Substitutions in a minibinder against an Actinomycetota cupin domain

The starting design was a 76-residue minibinder set against the strands of a cupin domain-containing protein from Actinomycetota. Nothing was measured experimentally; all structures and binding effects are computational predictions.

Target sequence: MSAYTSFFSAGARADLPAPYAEVWVVLSGAVRVGAENDAVTVRAGDFVHVPEQAPGVVEALEDTTMVCVSVPAH

Starting binder sequence: EIYLYRLRSIISETGVVSPDDAPTLLAKIANNRNITKVEFSKEVDDEEGELKLTATVEVDGETYEYEFYLERVENN

Modelled complex:
């Protein structure tokens, strides 16, 4: 499956890395993603590129819905 | 490195799609049960801070291609 919708409750977290690179777009809410000192906040309407094997976590700052797109490496 | 991007434009064979419609378009692609094939590819230009995301979607024997042109957000 190359694309899917994810839902996170406020405060939920998931670990990186992903097996493939991904592009995320937040539909509503916000997440913080990345390693402790390099985390990026992604809000509704923002895109983020999460490279394959990126270290860190994703944490929902509020109830969040986003579309996740997995892109195989070339 | 994890980078934020902002959408510049979307191009399809049927014309230019509004950038404001991109999240809805991607959600439709992710959830449409009539889609028989979905393929994504990307082209990253780290020197220019650009990302091109291409979606190829097959619905009812028809193939649609969407090109998302993204630019890296420079937050200091």
């Amino acid at each position: 499956m190359s694309a899917y919708t994810s839902f996170f409750s406020a405060g939920a977290r998931a670990d990186l890395p992903a097996p493939y690179a991904e592009v995320w777009v937040v539909l509503s809410g916000a997440v913080r993603v990345g390693a402790e000192n390099d985390a990026v906040t992604v809000r509704a309407g923002d895109f983020v590129h999460v490279p394959e094997q990126a270290p860190g976590v994703v944490e929902a700052l509020e109830d969040t819905t986003m579309v996740c797109v997995s892109v195989p490496a070339h | 490195e994890i980078y934020l991007y902002r959408l510049r434009s979307i191009i399809s064979e049927t014309g230019v799609v509004s950038p404001d419609d991109a999240p809805t378009l991607l959600a439709k692609i992710a959830n449409n049960r009539n889609i028989t094939k979905v393929e994504f590819s990307k082209e990253v230009d780290d020197e220019e801070g650009e990302l091109k995301l291409t979606a190829t979607v097959e619905v009812d024997g028809e193939t649609y291609e969407y090109e998302f042109y993204l630019e890296r957000v420079e937050n200091n």

The binder's first strand paired with a target strand, its Tyr3 and Tyr5 making backbone hydrogen bonds to target His49 and Phe47. Its helix laid Pro23 and Leu26 against target Val25, while Asn31 hydrogen-bonded to target Thr5. From the second strand, Phe40 rested on target Ser2, Ala3 and Val69, and Lys42 reached target His49 and Val71.

Trial 1 combined L4A, K42E and L51F. Leu4 had rested on target Val42 and Asp46, Lys42 had hydrogen-bonded to target His49, and Leu51 had grazed target Val23 and His49. With these substitutions, the binder was predicted to bind about as before, and the starting design remained the running best. Ala4 made only light contact, Glu42 kept the hydrogen bond, and Phe51 settled against target Val23 and His49. Either each change was tolerated or their effects cancelled.

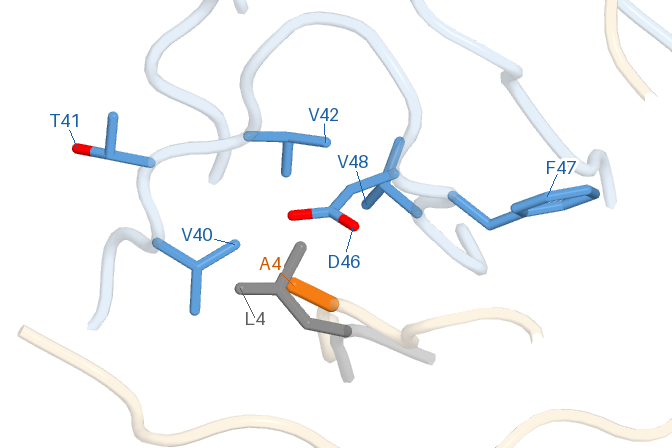
L4A near target Val40, Val42 and Asp46, with the old side chain gray, the new one orange and target residues blue. The close-ups each come from a single predicted structure, whose polar contacts are dashed; the text counts only contacts that most of the models share.

Trial 2 introduced Y3H, L7A, V38K and V44I in the first two strands. Tyr3 had paired with target His49, while Leu7, Val38 and Val44 had brushed target Phe47, Ser2 and His49, respectively. Compared with the running best, this binder showed a predicted gain in affinity and was carried forward. His3 preserved the backbone pairing, Ala7 and Lys38 stayed peripheral, and the longer Ile44 lay against target His49. Binder Arg6 also gained a hydrogen bond to the backbone of target Gly45. Both additions may have helped, though no substitution was isolated.

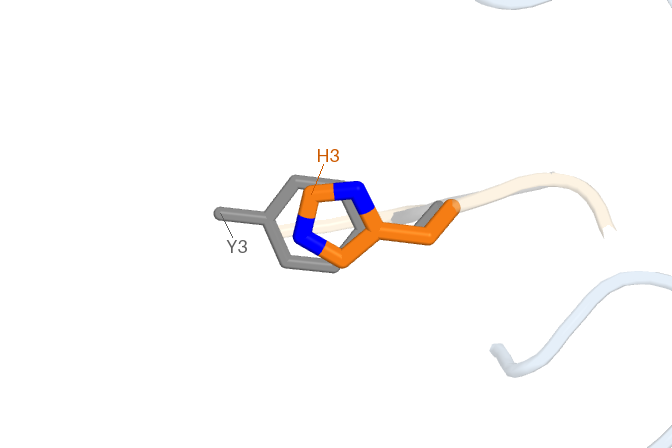
Y3H, with no target residue close enough to be drawn.

Trial 3 made N75Q in the terminal loop, where Asn75 had leaned on target Val40. So edited, the binder was expected to bind about as strongly, and the change was not kept. Gln75 retained that contact and hydrogen-bonded to the backbone of target Thr41. A bond from a presumably mobile tail, competing with water, may be worth little.

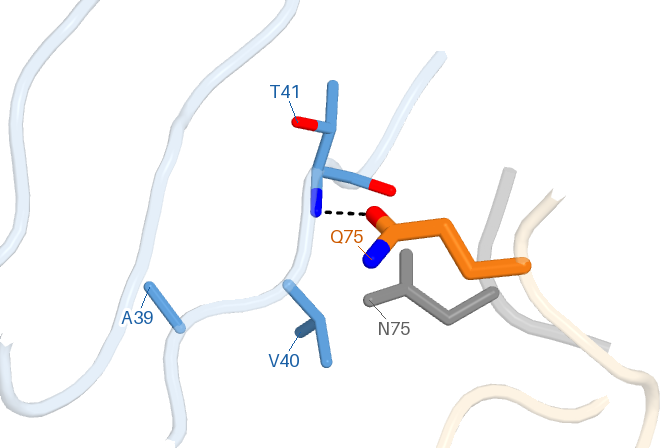
N75Q beside target Ala39, Val40 and Thr41.

Trial 4 combined P23A, A27L, K42E and L53K. In the helix, Pro23 had touched target Val25, Gly45 and Phe47, and Ala27 target Leu27. In the strands, Lys42 had met target His49 and Val71, and Leu53 target Val23. The binder was now predicted to bind far less readily and was dropped. It could not be placed reliably on the target, so its contacts were unknown. Burying Lys53 against a hydrophobic surface was one plausible cause.

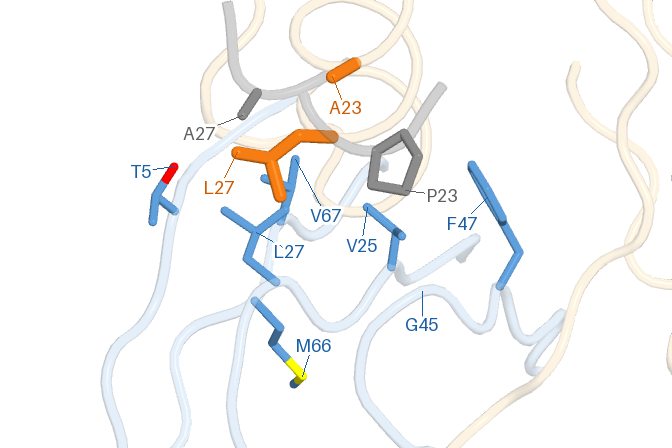
P23A and A27L, laid onto the earlier design's pose, near target Val25, Leu27 and Phe47.

Trial 5 tested I2W, K42Y and L70V. Ile2, in the opening loop, had contacted target Val33 and Val40, Lys42 had bonded to target His49, and Leu70, in the fourth strand, had covered target Phe47. Against the running best, the variant showed a loss of computed affinity and was set aside. Trp2 and Tyr42 both reached further across the target, and Val70 still met target Phe47, but the backbone bond from binder His3 to target His49 disappeared. Accommodating the larger rings may have disturbed the strand pairing.

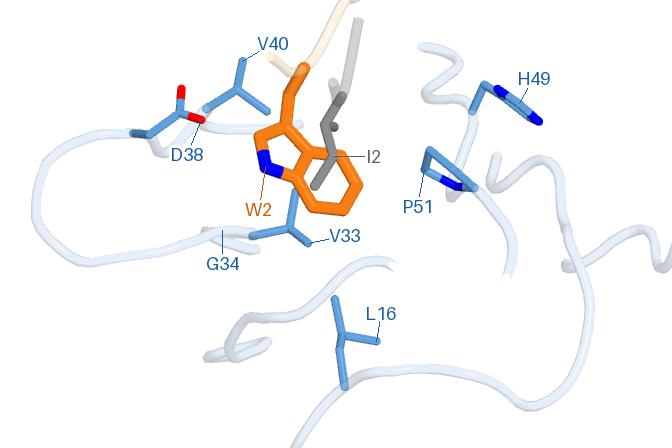
I2W among target Leu16, Val33, Asp38 and Pro51.

Trial 6 made A27Y alone, at a helix position that had touched target Leu27. With this substitution the binder was expected to bind more strongly, and it became the running best. Tyr27 kept that contact and extended to target Val67, while binder Leu53 picked up target Val69. The ring probably covered hydrophobic surface that a methyl group had left exposed.

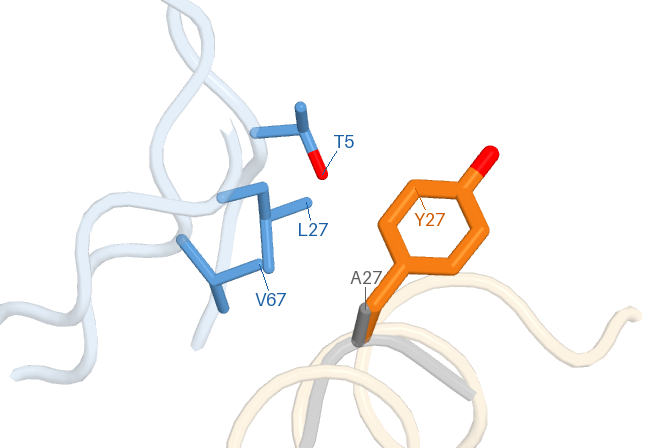
A27Y beside target Thr5, Leu27 and Val67.

Trial 7 combined I2Y, H3G, Y5L and K42H. Ile2 had lain on target Val33 and Val40, His3 and Tyr5 had supplied the strand pairing, and Lys42 had bonded to target His49. The resulting binder was predicted to bind much less readily and was discarded. Tyr2 spread widely and the pairing survived, but His42 lacked the hydrogen bond and binder Arg6 let go of target Gly45. Those losses, or the flexibility of glycine within a strand, may have been responsible.

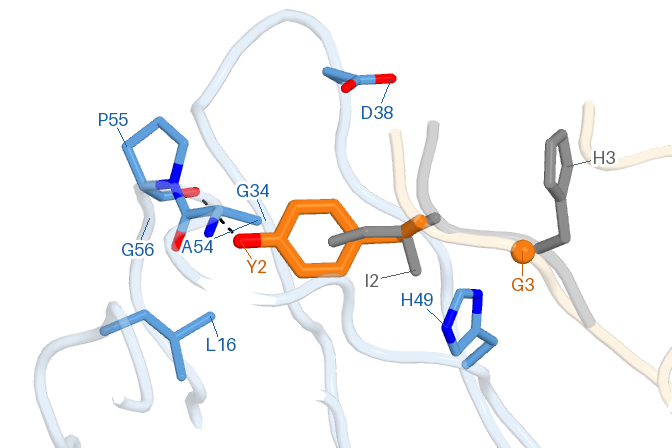
I2Y and H3G near target Leu16, His49, Ala54 and Pro55.

Trial 8 introduced I2R, L53F and L70A. Ile2 had contacted target Val33 and Val40, Leu53 target Val23 and Val69, and Leu70 target Phe47. Relative to the running best, predicted affinity fell steeply, and the set was not kept. Arg2 formed a salt bridge with target Asp38 and Phe53 retained both valine contacts, but Ala70 had no steady hold on the target. The new charge pair perhaps could not repay the lost packing around target Phe47.

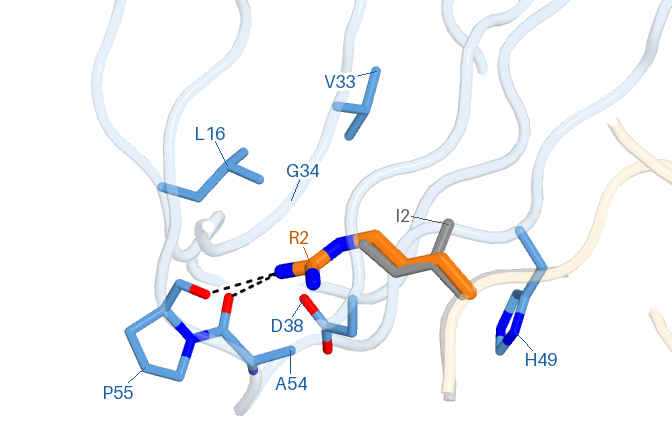
I2R near target Val33, Asp38 and Ala54.

Trial 9 tested R6L, N31L, L51F and L53E. Arg6 had made a salt bridge with target Asp46, Asn31 had bonded to target Thr5, Leu51 had touched target His49, and Leu53 target Val23 and Val69. Edited this way, the binder was expected to bind far less strongly and was dropped. No dependable binding arrangement emerged. Leucines could not reproduce those polar interactions, and glutamate would suit the valines poorly, so several causes were possible.

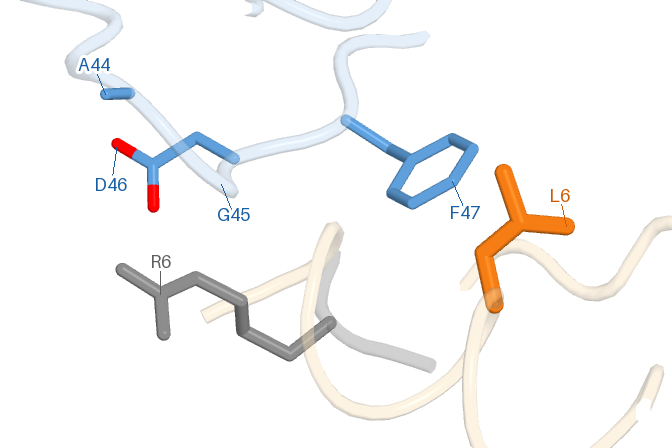
R6L, laid onto the earlier design's pose, near target Gly45 and Asp46.

Trial 10 combined Y5I, A22P, K38R and F40L. Tyr5 had lain against target His49, helical Ala22 against target Phe47, and Lys38 and Phe40 had both engaged the target's amino terminus. The binder was now predicted to bind far less readily, leaving the running best unchanged. Ile5 kept the strand pairing and Pro22 still met target Phe47, but Arg38 lost steady contact and Leu40 only skimmed target Ala3 and Val71. Losing the ring at position 40 was a likely contributor.

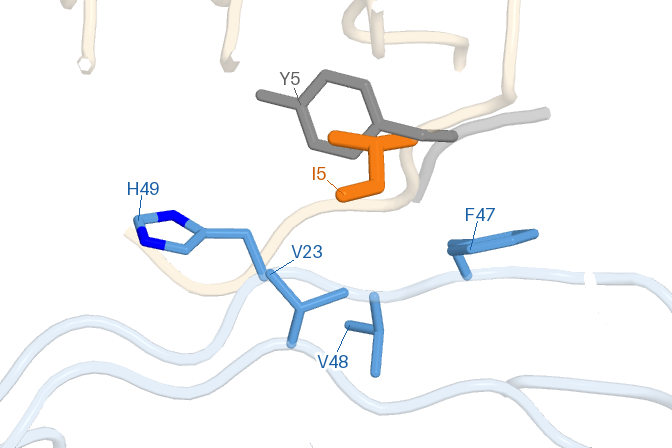
Y5I beside target Val23, Phe47 and His49.

Trial 11 made E1S, L4A and V73I. Glu1 had sat near the like-charged target Asp38, Leu4 had rested on target Val40, Val42 and Val48, and Val73, in the terminal loop, had made no consistent contact. Compared with the running best, this binder showed a gain in computed affinity and replaced it. Ser1 removed the negative charge, Ile73 reached target Asp46, and Ala4 touched only lightly. Since L4A had also appeared in a neutral set, relieved repulsion or the new loop contact seemed the likelier explanation.

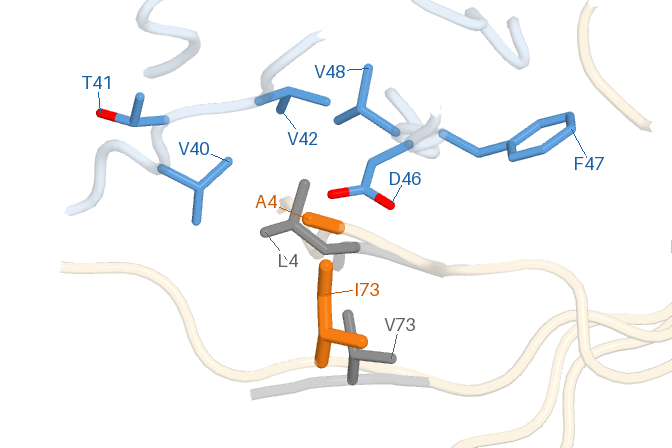
L4A and V73I near target Val40, Val42 and Asp46.

Trial 12 made A22F alone, where Ala22 had sat against target Phe47. With this substitution the binder was expected to bind much less strongly, so alanine stayed. Phe22 touched the same target residue, and the contacts did not explain the drop. The space may simply have been too tight for a ring.

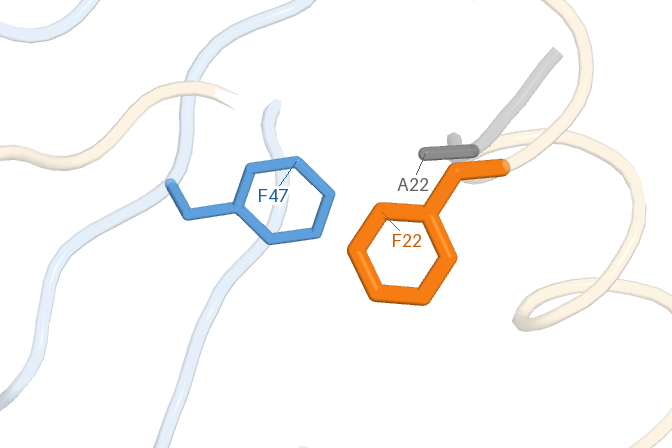
A22F beside target Phe47.

Trial 13 combined P23I, F40D, I44V and L51D. Pro23 had touched target Val25 and Gly45, Phe40 target Ser2, Ala3 and Val69, and both Ile44 and Leu51 target His49. The binder was then predicted to bind far less readily and was discarded. Its position on the target was uncertain. Two aspartates in place of hydrophobic interface residues would probably have been costly to strip of water.

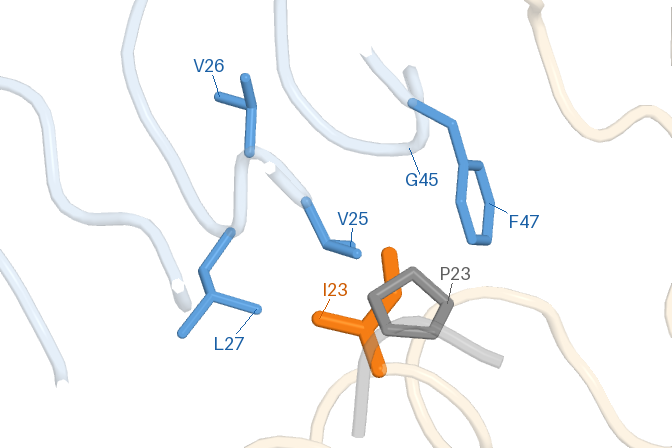
P23I, laid onto the earlier design's pose, near target Val25, Gly45 and Phe47.

Trial 14 tested P23F, L26Y, F40V and S41Y. Pro23 and Leu26 had shared target Val25, Leu26 and Phe40 had shared target Val69, and Ser41 had grazed target Val71. Against the running best, the variant showed a large predicted loss of affinity and was not retained. Phe23 added target Leu27, but Tyr26 left target Val25, Val40 left target Ser2 and Ala3, and Tyr41 found no stable partner. Redistributing bulk probably spoiled the fit.

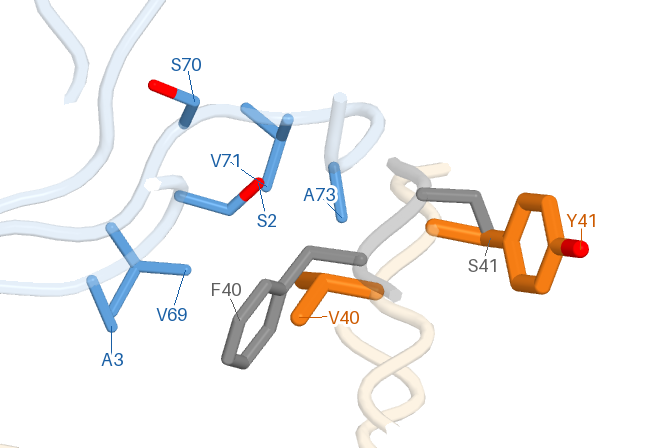
F40V and S41Y near target Ser2, Ala3, Val69 and Val71.

Trial 15 introduced A7P, P23A and I73S. Ala7 had brushed target Phe47, Pro23 had rested on target Val25 and Gly45, and Ile73 on target Asp46. So changed, the binder was expected to bind less strongly and was set aside. Pro7 pressed closer to target Phe47, but Ala23 made only glancing contacts and Ser73 none that lasted. Thinner packing at those two sites could account for the decline.

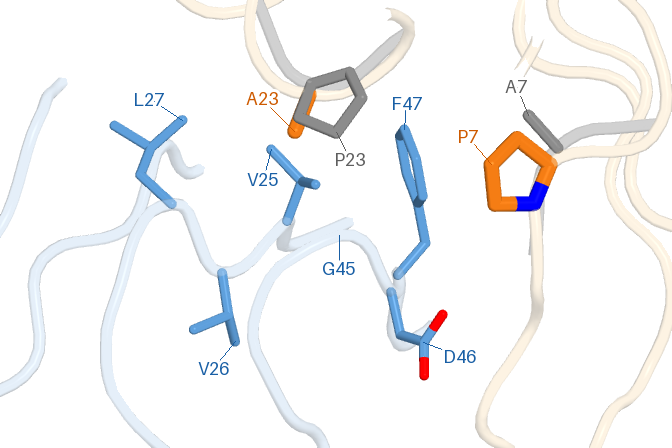
P23A and A7P near target Val25, Gly45 and Phe47.

Trial 16 combined R6K, Y27I, N31Y and F40I. Arg6 had paired with target Asp46, Tyr27 had covered target Leu27 and Val67, Asn31 had bonded to target Thr5, and Phe40 had met target Ser2, Ala3 and Val69. The binder was now predicted to bind much less readily and was dropped. Ile27 kept its partners and Tyr31 gained some, but Lys6 lost the salt bridge and Ile40 traded target Ser2 and Ala3 for Met1 and Val71. Either loss may have outweighed the additions.

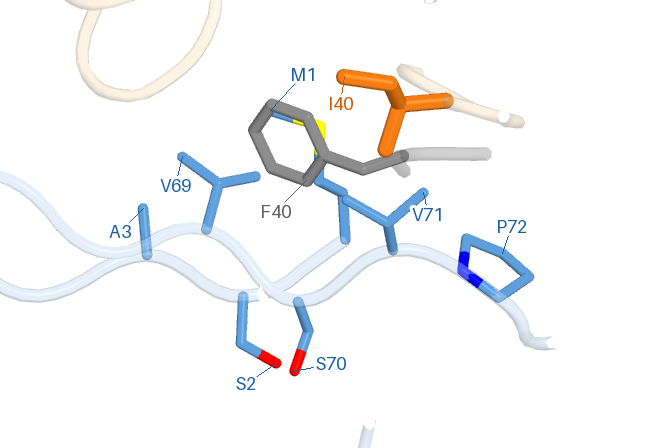
F40I near target Met1, Ala3, Val69 and Val71.

The best design overall came from trial 11. It carried E1S, Y3H, L4A, L7A, A27Y, V38K, V44I and V73I, and was predicted to bind far better than the start, with a confidently modelled interface.

Final binder sequence: SIHAYRARSIISETGVVSPDDAPTLLYKIANNRNITKKEFSKEIDDEEGELKLTATVEVDGETYEYEFYLERIENN

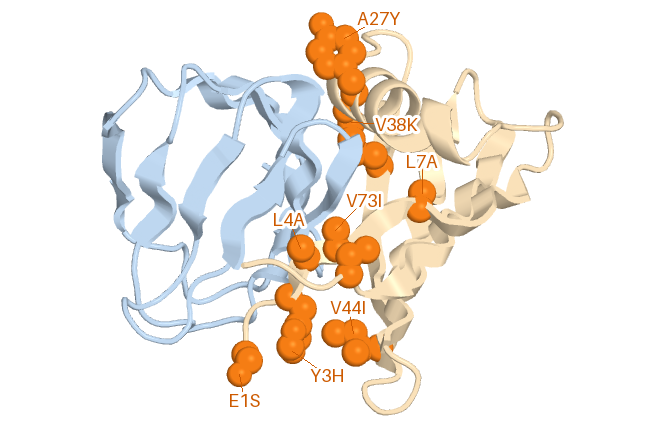
The final complex, with the target pale blue, the binder pale orange and side chains that differ from the start as orange spheres.

For this target, the predictions favored backbone pairing from binder positions 3 and 5 to target His49 and Phe47, supported by closely fitted hydrophobic packing. In the binder's helix, that meant a small Ala22 against target Phe47, Pro23 and Leu26 over target Val25, and Tyr27 across target Leu27 and Val67. In its strands, it meant aromatic Phe40 by target Ala3 and Val69, with nonpolar side chains at 44, 51, 53 and 70. Around these, binder Arg6, Asn31 and Lys42 supplied polar partners for target Asp46, Thr5 and His49, alongside an uncharged position 1 and a hydrophobic 73. Among these preferences, only those at 22 and 27 rested on single substitutions. The predictions disfavored a ring at binder position 22, and sets that put charge at 51 or 53, replaced Pro23 or Phe40, shortened Leu70 or enlarged Ile2, even when new contacts appeared.